The target is a bacterial FlgD/Vpr Ig-like domain-containing protein.

Target sequence: MDVSGLSGVSTPAVRSLDLTLAPNPANPRVVISWNLPQAGHLQTDVFDLAGRRVDRLVDGYREAGPGAVAWNGKDASGRAMSSGVYLVRVESAGLSENRSVTLVR

Starting nanobody, numbered sequentially along the chain: QVQLQESGGGLVQAGGSLRLSCAASGNKYDFRIMGWYRQAPGKEREFVAAIAINGITKYADSVKGRFTISRDNAKNTVYLQMNSLKPEDTAVYYCASGVKQYWGQGTQVTVSS

Predicted starting complex, target first:
Amino acid sequence: MDVSGLSGVSTPAVRSLDLTLAPNPANPRVVISWNLPQAGHLQTDVFDLAGRRVDRLVDGYREAGPGAVAWNGKDASGRAMSSGVYLVRVESAGLSENRSVTLVR
Amino acid sequence: QVQLQESGGGLVQAGGSLRLSCAASGNKYDFRIMGWYRQAPGKEREFVAAIAINGITKYADSVKGRFTISRDNAKNTVYLQMNSLKPEDTAVYYCASGVKQYWGQGTQVTVSS
Repeated sequence: MDVSGLSGVSTPAVRSLDLTLAPNPANPRVVISWNLPQAGHLQTDVFDLAGRRVDRLVDGYREAGPGAVAWNGKDASGRAMSSGVYLVRVESAGLSENRSVTLVR
Repeated sequence: QVQLQESGGGLVQAGGSLRLSCAASGNKYDFRIMGWYRQAPGKEREFVAAIAINGITKYADSVKGRFTISRDNAKNTVYLQMNSLKPEDTAVYYCASGVKQYWGQGTQVTVSS
């Protein structure tokens, strides 16, 4: 009785996108991997240190479970980005995670 | 769950200096990139400076040579040393983490002529 409100089905502990980047440093390619806990709309973006969006790699519906996309160190117009630190952000259904990646050329 | 607390703002005469601090608590990944933005009355919030956990920095052109961003990773604290201040630097200065994802409350900097 007292455990009915604490059952594993009714109280998920933490929801996470399990965001990983490899290789880091990127030279210049990095694979951005996630694990969606629920199917839904997903956005994957790369930002520079000044806060400008470099590219939007994913913006659409994805199934629950593992997924991935690669960033090739270029902006949306195909221009090569300079060596430096960039932020990768993945967002879905109220979850948002980010990781930095060091781009070397 | 991320908390950012700025300090060090105030009133200073043109040509003077101020040092801003921002103490951060929360998830370590949200502090890999930290920075400062500012907003003057009637203007949009603009980028000032950023620093990554590995020490790489970037500055807005308007502050290069006058402002220095630094960080103490053990304390999760970022600093903005502002030298040679001008009246045009008057603004509310905001600490940010995760590239515009989390914001502090802001600290007022007023530079009188």

Every structure and every change in binding described here is computed, not measured.

The first mutant carries Gly98His in CDR3, where the glycine's backbone hydrogen-bonds to the target's Arg89. After this substitution, how well does the nanobody bind? Probably far less well than before. The model finds no reliable binding position. A likely reason is that a bulky ring has no room where the backbone approaches the target so closely.

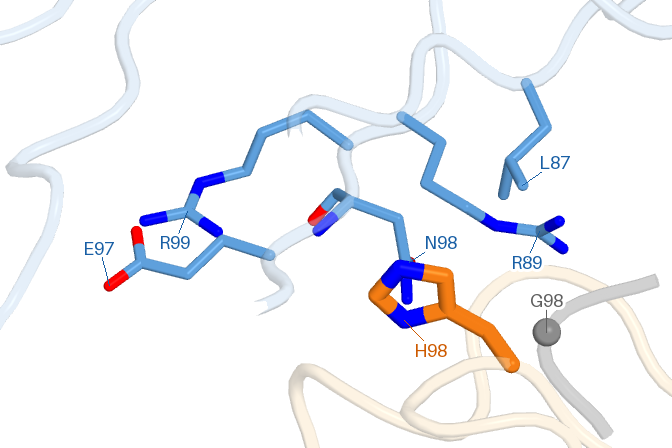
Gly98His laid onto the parent's pose near target Leu87, Arg89 and Asn98, with the old side chain gray, the new one orange and target residues blue. These views use one predicted model apiece and draw its polar contacts as dashes; the text follows the consensus of the predictions, so the two can differ.

Also in CDR3, Lys100 rests against the target's Gly51. Is the Lys100Gly mutant predicted to be the better binder? No, it is predicted to be much worse, and its placement on the target is uncertain. The lysine's long side chain may supply a fit against the target's loop that glycine cannot.

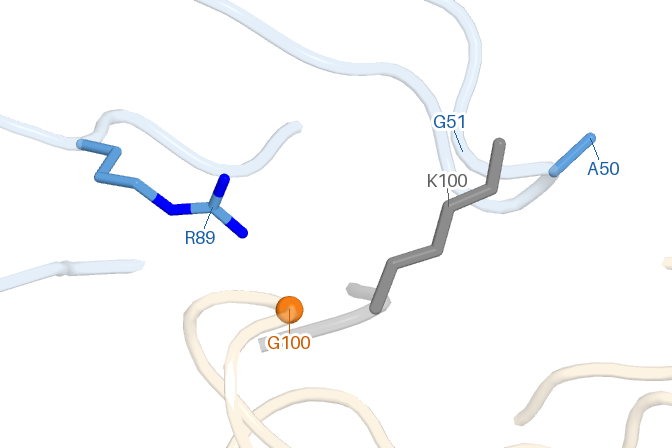
Lys100Gly laid onto the parent's pose, with target Ala50, Gly51 and Arg89.

Ala52, in CDR2, lies against the target's Val85. Does Ala52Thr impair binding? Yes, predicted binding is weaker, and no convincing complex emerges. Threonine adds a branch and a hydroxyl, which may be awkward in a snug, nonpolar contact.

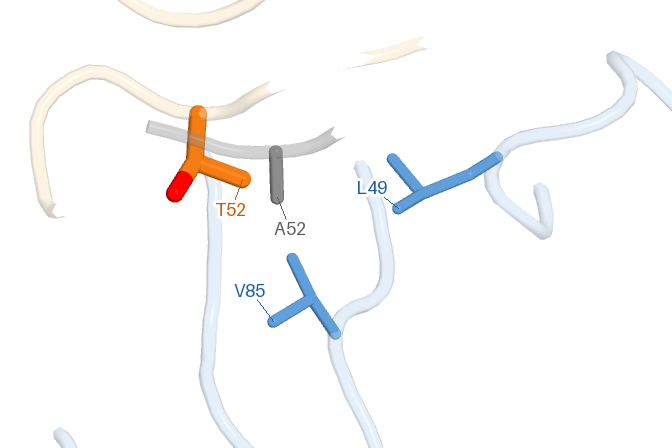
Ala52Thr, with target Leu49 and Val85.

Ile33, in CDR1, touches the target's hydrophobic Leu49, Val85 and Leu87. What's the verdict on Ile33Leu? Very unfavorable: much weaker predicted binding, with no dependable docked arrangement. The two residues match in size and are similarly oily, so the patch probably needs isoleucine's shape, with its branch close to the backbone.

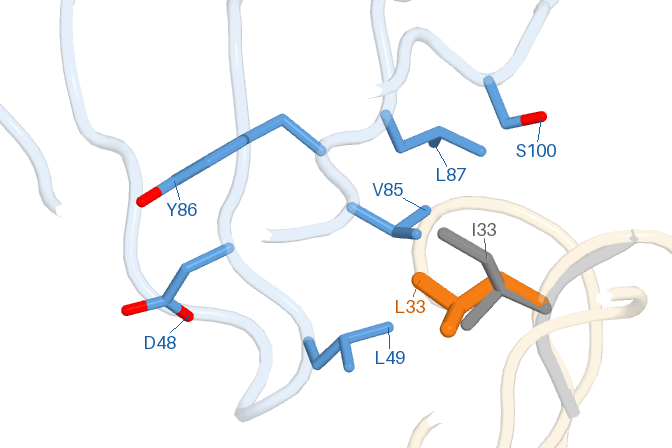
Ile33Leu laid onto the parent's pose, with target Leu49, Val85, Leu87 and their neighbors.

Ile56, in CDR2, also leans on the target's Val85. After Ile56Arg, how well does the nanobody bind? Probably far less well, and the model cannot settle on where it sits. A flexible, charged side chain is plausibly a poor partner for this nonpolar surface.

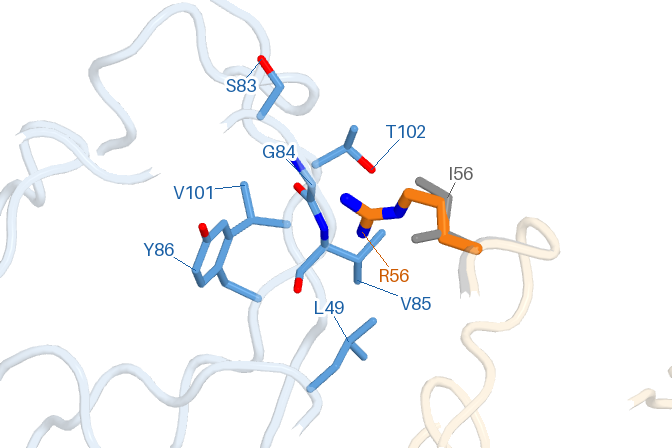
Ile56Arg laid onto the parent's pose, with target Gly84, Val85, Thr102 and their neighbors.

Asp30, in CDR1, hydrogen-bonds to the target's Asn98. Is the Asp30Ser mutant predicted to be the better binder? Yes, and it becomes the parent sequence. Ser30 only grazes Asn98, while elsewhere the binder's Lys58 is no longer close to the like charge of the target's Arg52. That relief may help, as may the lower cost of drawing a neutral side chain away from water.

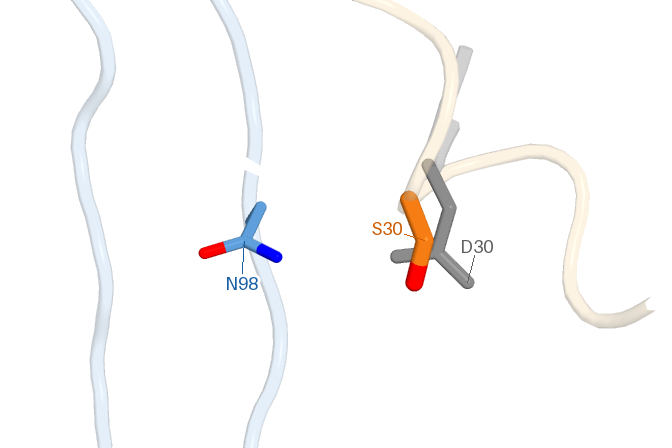
Asp30Ser, with target Asn98.

The next mutant combines Tyr29Gly in CDR1 with Ile56His. The tyrosine lies against the target's Arg99, and the isoleucine against its Val85. Does the pair impair binding? Yes, binding is predicted to weaken. Gly29 just brushes the target's Asn98, and His56 contacts its Leu49 and Val85. The binder's Arg32 now meets Arg99, and its Asn54 loses a hydrogen bond to the target's Thr102. Losing the tyrosine ring could be costly, but the two substitutions cannot be judged separately.

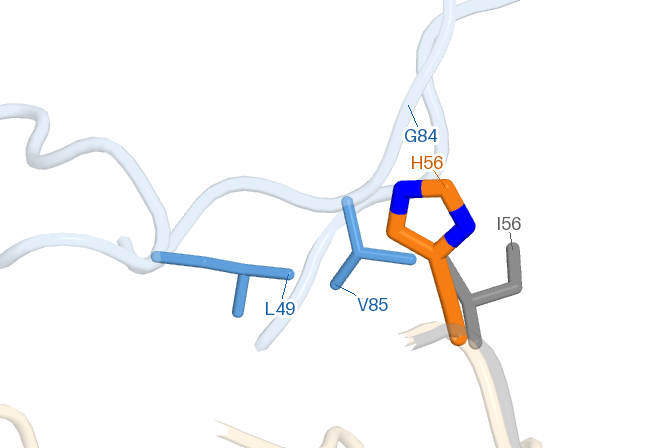
Ile56His, with target Leu49, Gly84 and Val85.

The binder's Ala50, in CDR2, sits against the target's Leu49. What's the verdict on Ala50Phe? Strongly unfavorable: predicted binding falls sharply, and there is no trustworthy model of the complex. Although phenylalanine is hydrophobic, its ring probably takes up the space that Leu49 needs.

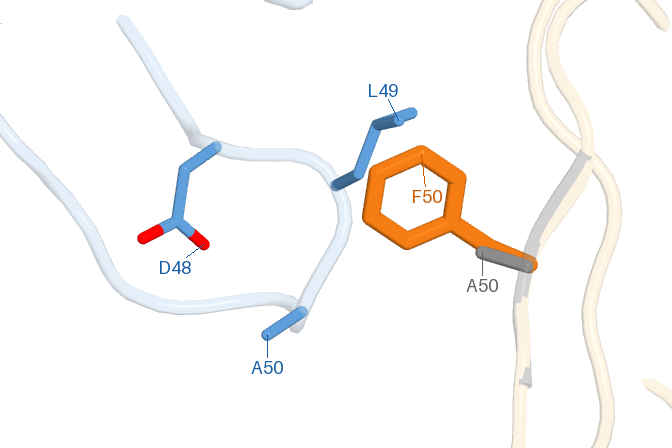
Binder Ala50Phe laid onto the parent's pose, with target Asp48, Leu49 and Ala50.

In the current parent sequence, Arg32 of CDR1 makes only glancing contact with the target's Arg99 and Ser100. After Arg32Glu, how well does the nanobody bind? Probably better than before, so the substitution is carried forward. Glu32 settles against Ser100 and hydrogen-bonds to both its backbone and its side chain. These bonds likely explain the gain, perhaps helped by having a negative charge rather than a positive one near Arg99.

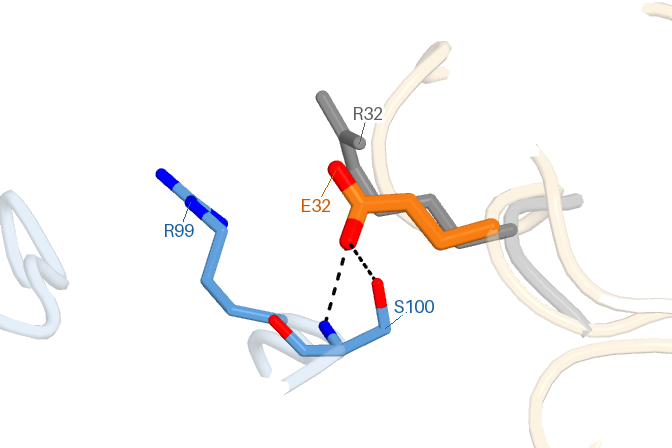
Arg32Glu, with target Arg99 and Ser100.

Lys58, in CDR2, lies across the target's Leu49 and Ala50. Is the Lys58Asp mutant predicted to be the better binder? No, it is predicted to be comparable, and the parent sequence stays. Asp58 still touches Leu49 but no longer Ala50. Neither that second contact nor the sign of the charge seems decisive.

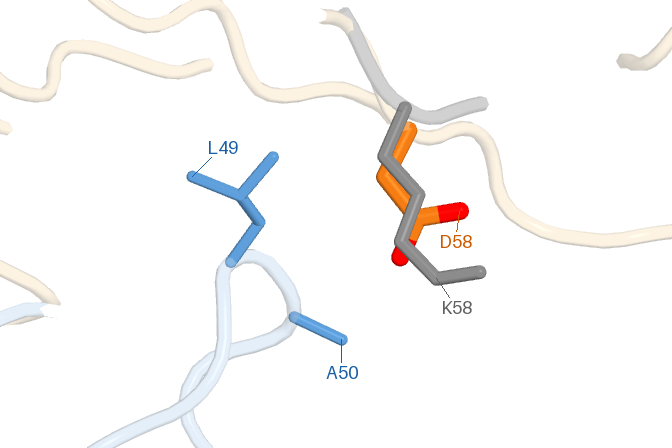
Lys58Asp, with target Leu49 and Ala50.

Asn54, in CDR2, now only skims the target's Val85 and Thr102. Does Asn54Lys impair binding? No, predicted binding is left intact, though without a gain the substitution is not kept. Lys54 finds no lasting partner, while the binder's Lys100 gains a hydrogen bond to the backbone of the target's Gly51. Position 54 appears peripheral enough to accept the change.

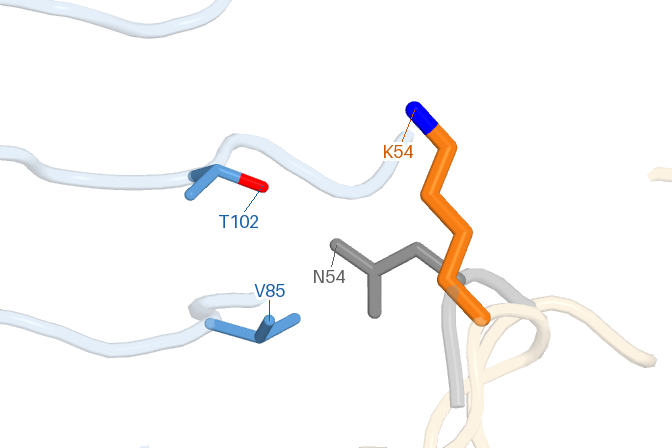
Asn54Lys, with target Val85 and Thr102.

Back in CDR3, Lys100 still rests on the target's Gly51. What's the verdict on Lys100Phe? Unfavorable: far weaker predicted binding. Phe100 also touches Gly51, so the contacts do not explain the loss. Since both glycine and phenylalanine fare badly, lysine's positive charge or its slender, flexible shape may be what matters.

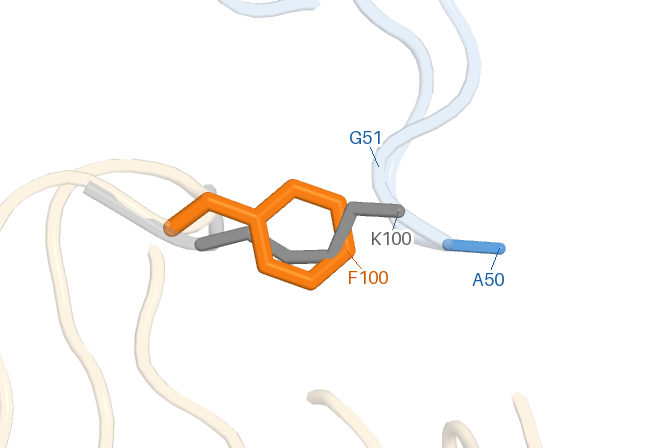
Lys100Phe, with target Ala50 and Gly51.

Now take Phe31Thr in CDR1 together with Ile56Tyr. The phenylalanine has no consistent contact with the target, while the isoleucine touches the target's Val85. After both substitutions, how well does the nanobody bind? Probably better, and both enter the parent sequence. Thr31 likewise stays off the target, and Tyr56 spreads over Gly84 as well as Val85. The broader contact could help, or threonine could favor a useful CDR1 shape, but this mutant alone cannot tell us which.

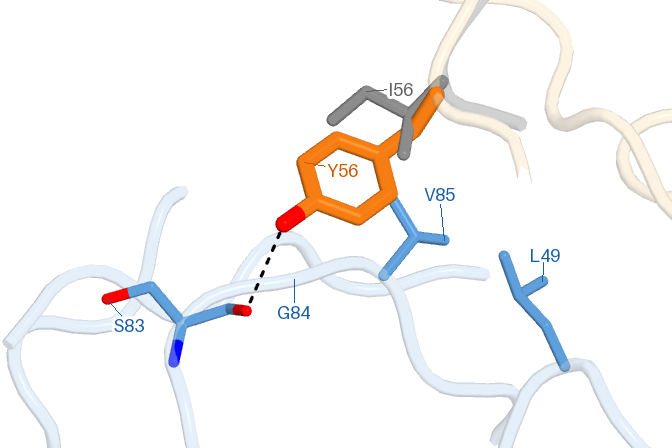
Ile56Tyr, with target Leu49, Ser83, Gly84 and Val85.

Tyr29 continues to lie against the target's Arg99. Is the Tyr29Met mutant predicted to be the better binder? No, it is predicted to be worse. Met29 contacts the target's Glu97 instead, the binder's Glu32 moves against Arg99, and its Ile33 loses touch with the target's Val85. An aromatic face suits arginine's flat, charged group, and both mutants lacking the ring do worse, which suggests that it helps position CDR1.

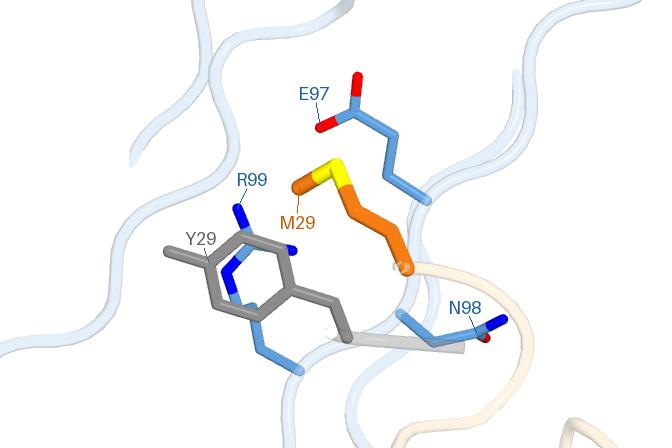
Tyr29Met, with target Glu97, Asn98 and Arg99.

Ile33 at this stage touches the target's Leu49, Val85, Leu87 and Ser100. Does Ile33Tyr impair binding? Yes, the prediction is for weaker binding. Tyr33 keeps Leu49 and Leu87 and adds a hydrogen bond to the Leu49 backbone, but gives up Val85 and Ser100. The binder's Ala52 also loses Val85, while its Glu32 gains contact with the target's Arg99. As with leucine, a different shape seems to spoil the hydrophobic fit, and the new bond does not make up for it.

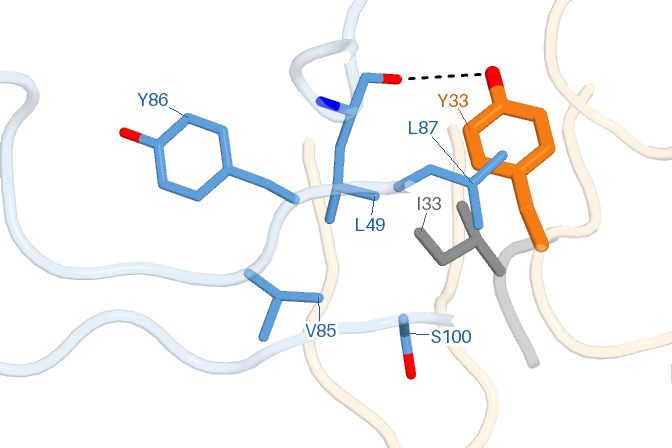
Ile33Tyr, with target Leu49, Val85, Tyr86, Leu87 and Ser100.

Ile53, in CDR2, makes no sustained contact with the target. What's the verdict on Ile53Thr? Favorable: stronger predicted binding, and a new parent sequence. Thr53 does not engage the target either, so contacts offer no explanation. A smaller, more polar residue might suit the loop's own conformation or its exposure to water.

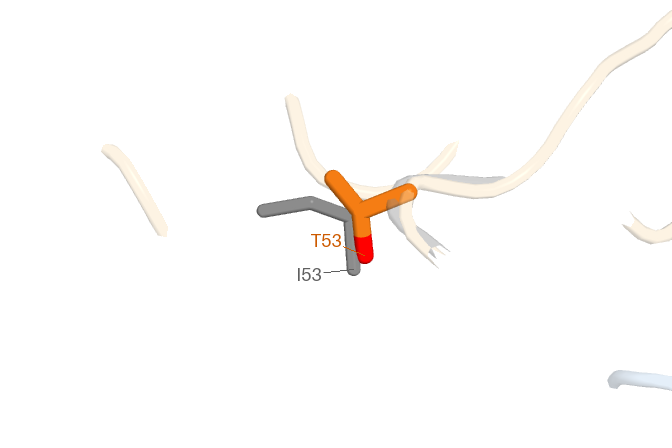
Ile53Thr, with no target residue close enough to be drawn.

Gly98 still holds the target's Arg89 through its backbone. After Gly98Ala, how well does the nanobody bind? Probably about as well as before, and glycine stays. Ala98 preserves the backbone hydrogen bond. Taken with the histidine result, this suggests room for a methyl group but not for a ring.

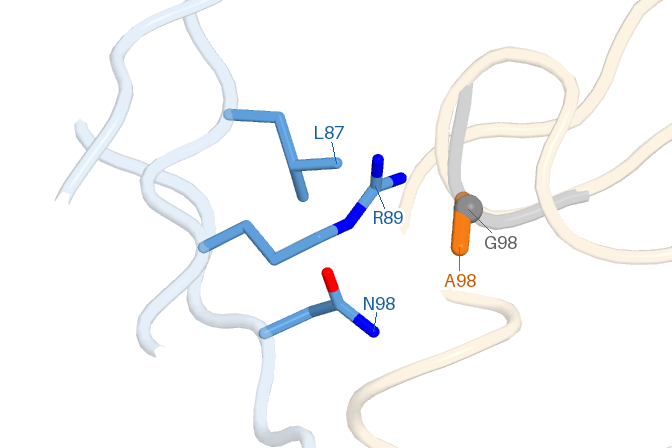
Gly98Ala, with target Leu87, Arg89 and Asn98.

Tyr56 covers the target's Gly84 and Val85, and Tyr56Ile restores the starting residue. Is this mutant predicted to be the better binder? No, it is predicted to be comparable, so tyrosine remains. Ile56 touches only Val85. The Gly84 contact therefore seems to add little, which points to Phe31Thr as the likelier source of the earlier paired gain, although position 53 has changed since then.

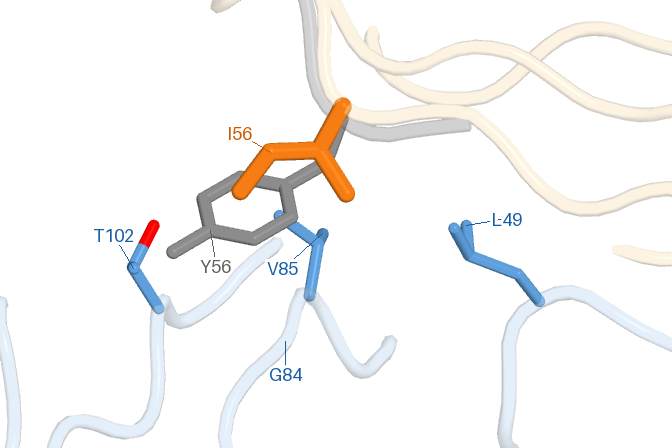
Tyr56Ile, with target Leu49, Gly84, Val85 and Thr102.

The best design overall carries Asp30Ser, Phe31Thr, Arg32Glu, Ile53Thr and Ile56Tyr. It is predicted to bind far better than the starting nanobody, and its interface is modelled with confidence.

Final sequence: QVQLQESGGGLVQAGGSLRLSCAASGNKYSTEIMGWYRQAPGKEREFVAAIATNGYTKYADSVKGRFTISRDNAKNTVYLQMNSLKPEDTAVYYCASGVKQYWGQGTQVTVSS

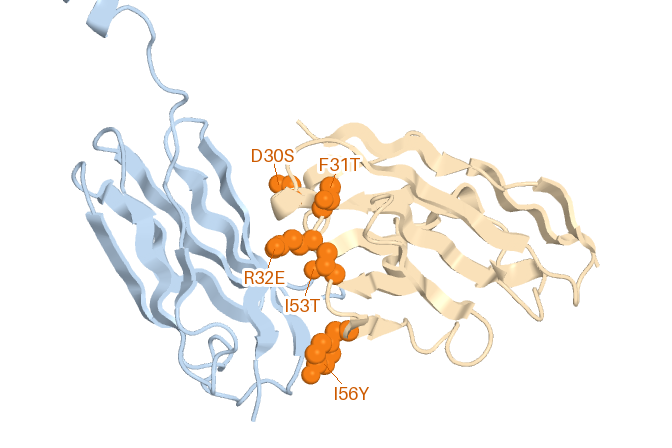
The whole final complex, with the target pale blue, the binder pale orange and the side chains that differ from the start as orange spheres.

So what does this target want from a binder? The predictions favor a close fit around its hydrophobic Leu49, Val85 and Leu87. On the binder, that means isoleucine at 33, small alanines at 50 and 52, and isoleucine or tyrosine at 56.

Along the target's strand from Asn98 to Ser100, they favor a mix of aromatic and polar partners. In the final model, the binder's Tyr29 lies against Arg99, Ser30 hydrogen-bonds to Asn98, and Glu32 hydrogen-bonds to Ser100.

In CDR3, they favor glycine or alanine at 98, where the backbone bonds to the target's Arg89, and lysine at 100, beside the target's Gly51. The binder's Val99 contacts the target's Phe47, Gly51, Leu87 and Arg89, and its Gln101 hydrogen-bonds to the target's Ser96 and Asn98. Both look central, though neither is varied here. Away from the contact surface, threonine is favored at 53 and probably at 31, while 54 and 58 each tolerate a change of charge.

The predictions argue against rings at 50 or 98, threonine at 52, arginine at 56, and the loss of the binder's Tyr29, Ile33 or Lys100, even to a replacement as conservative as leucine for isoleucine.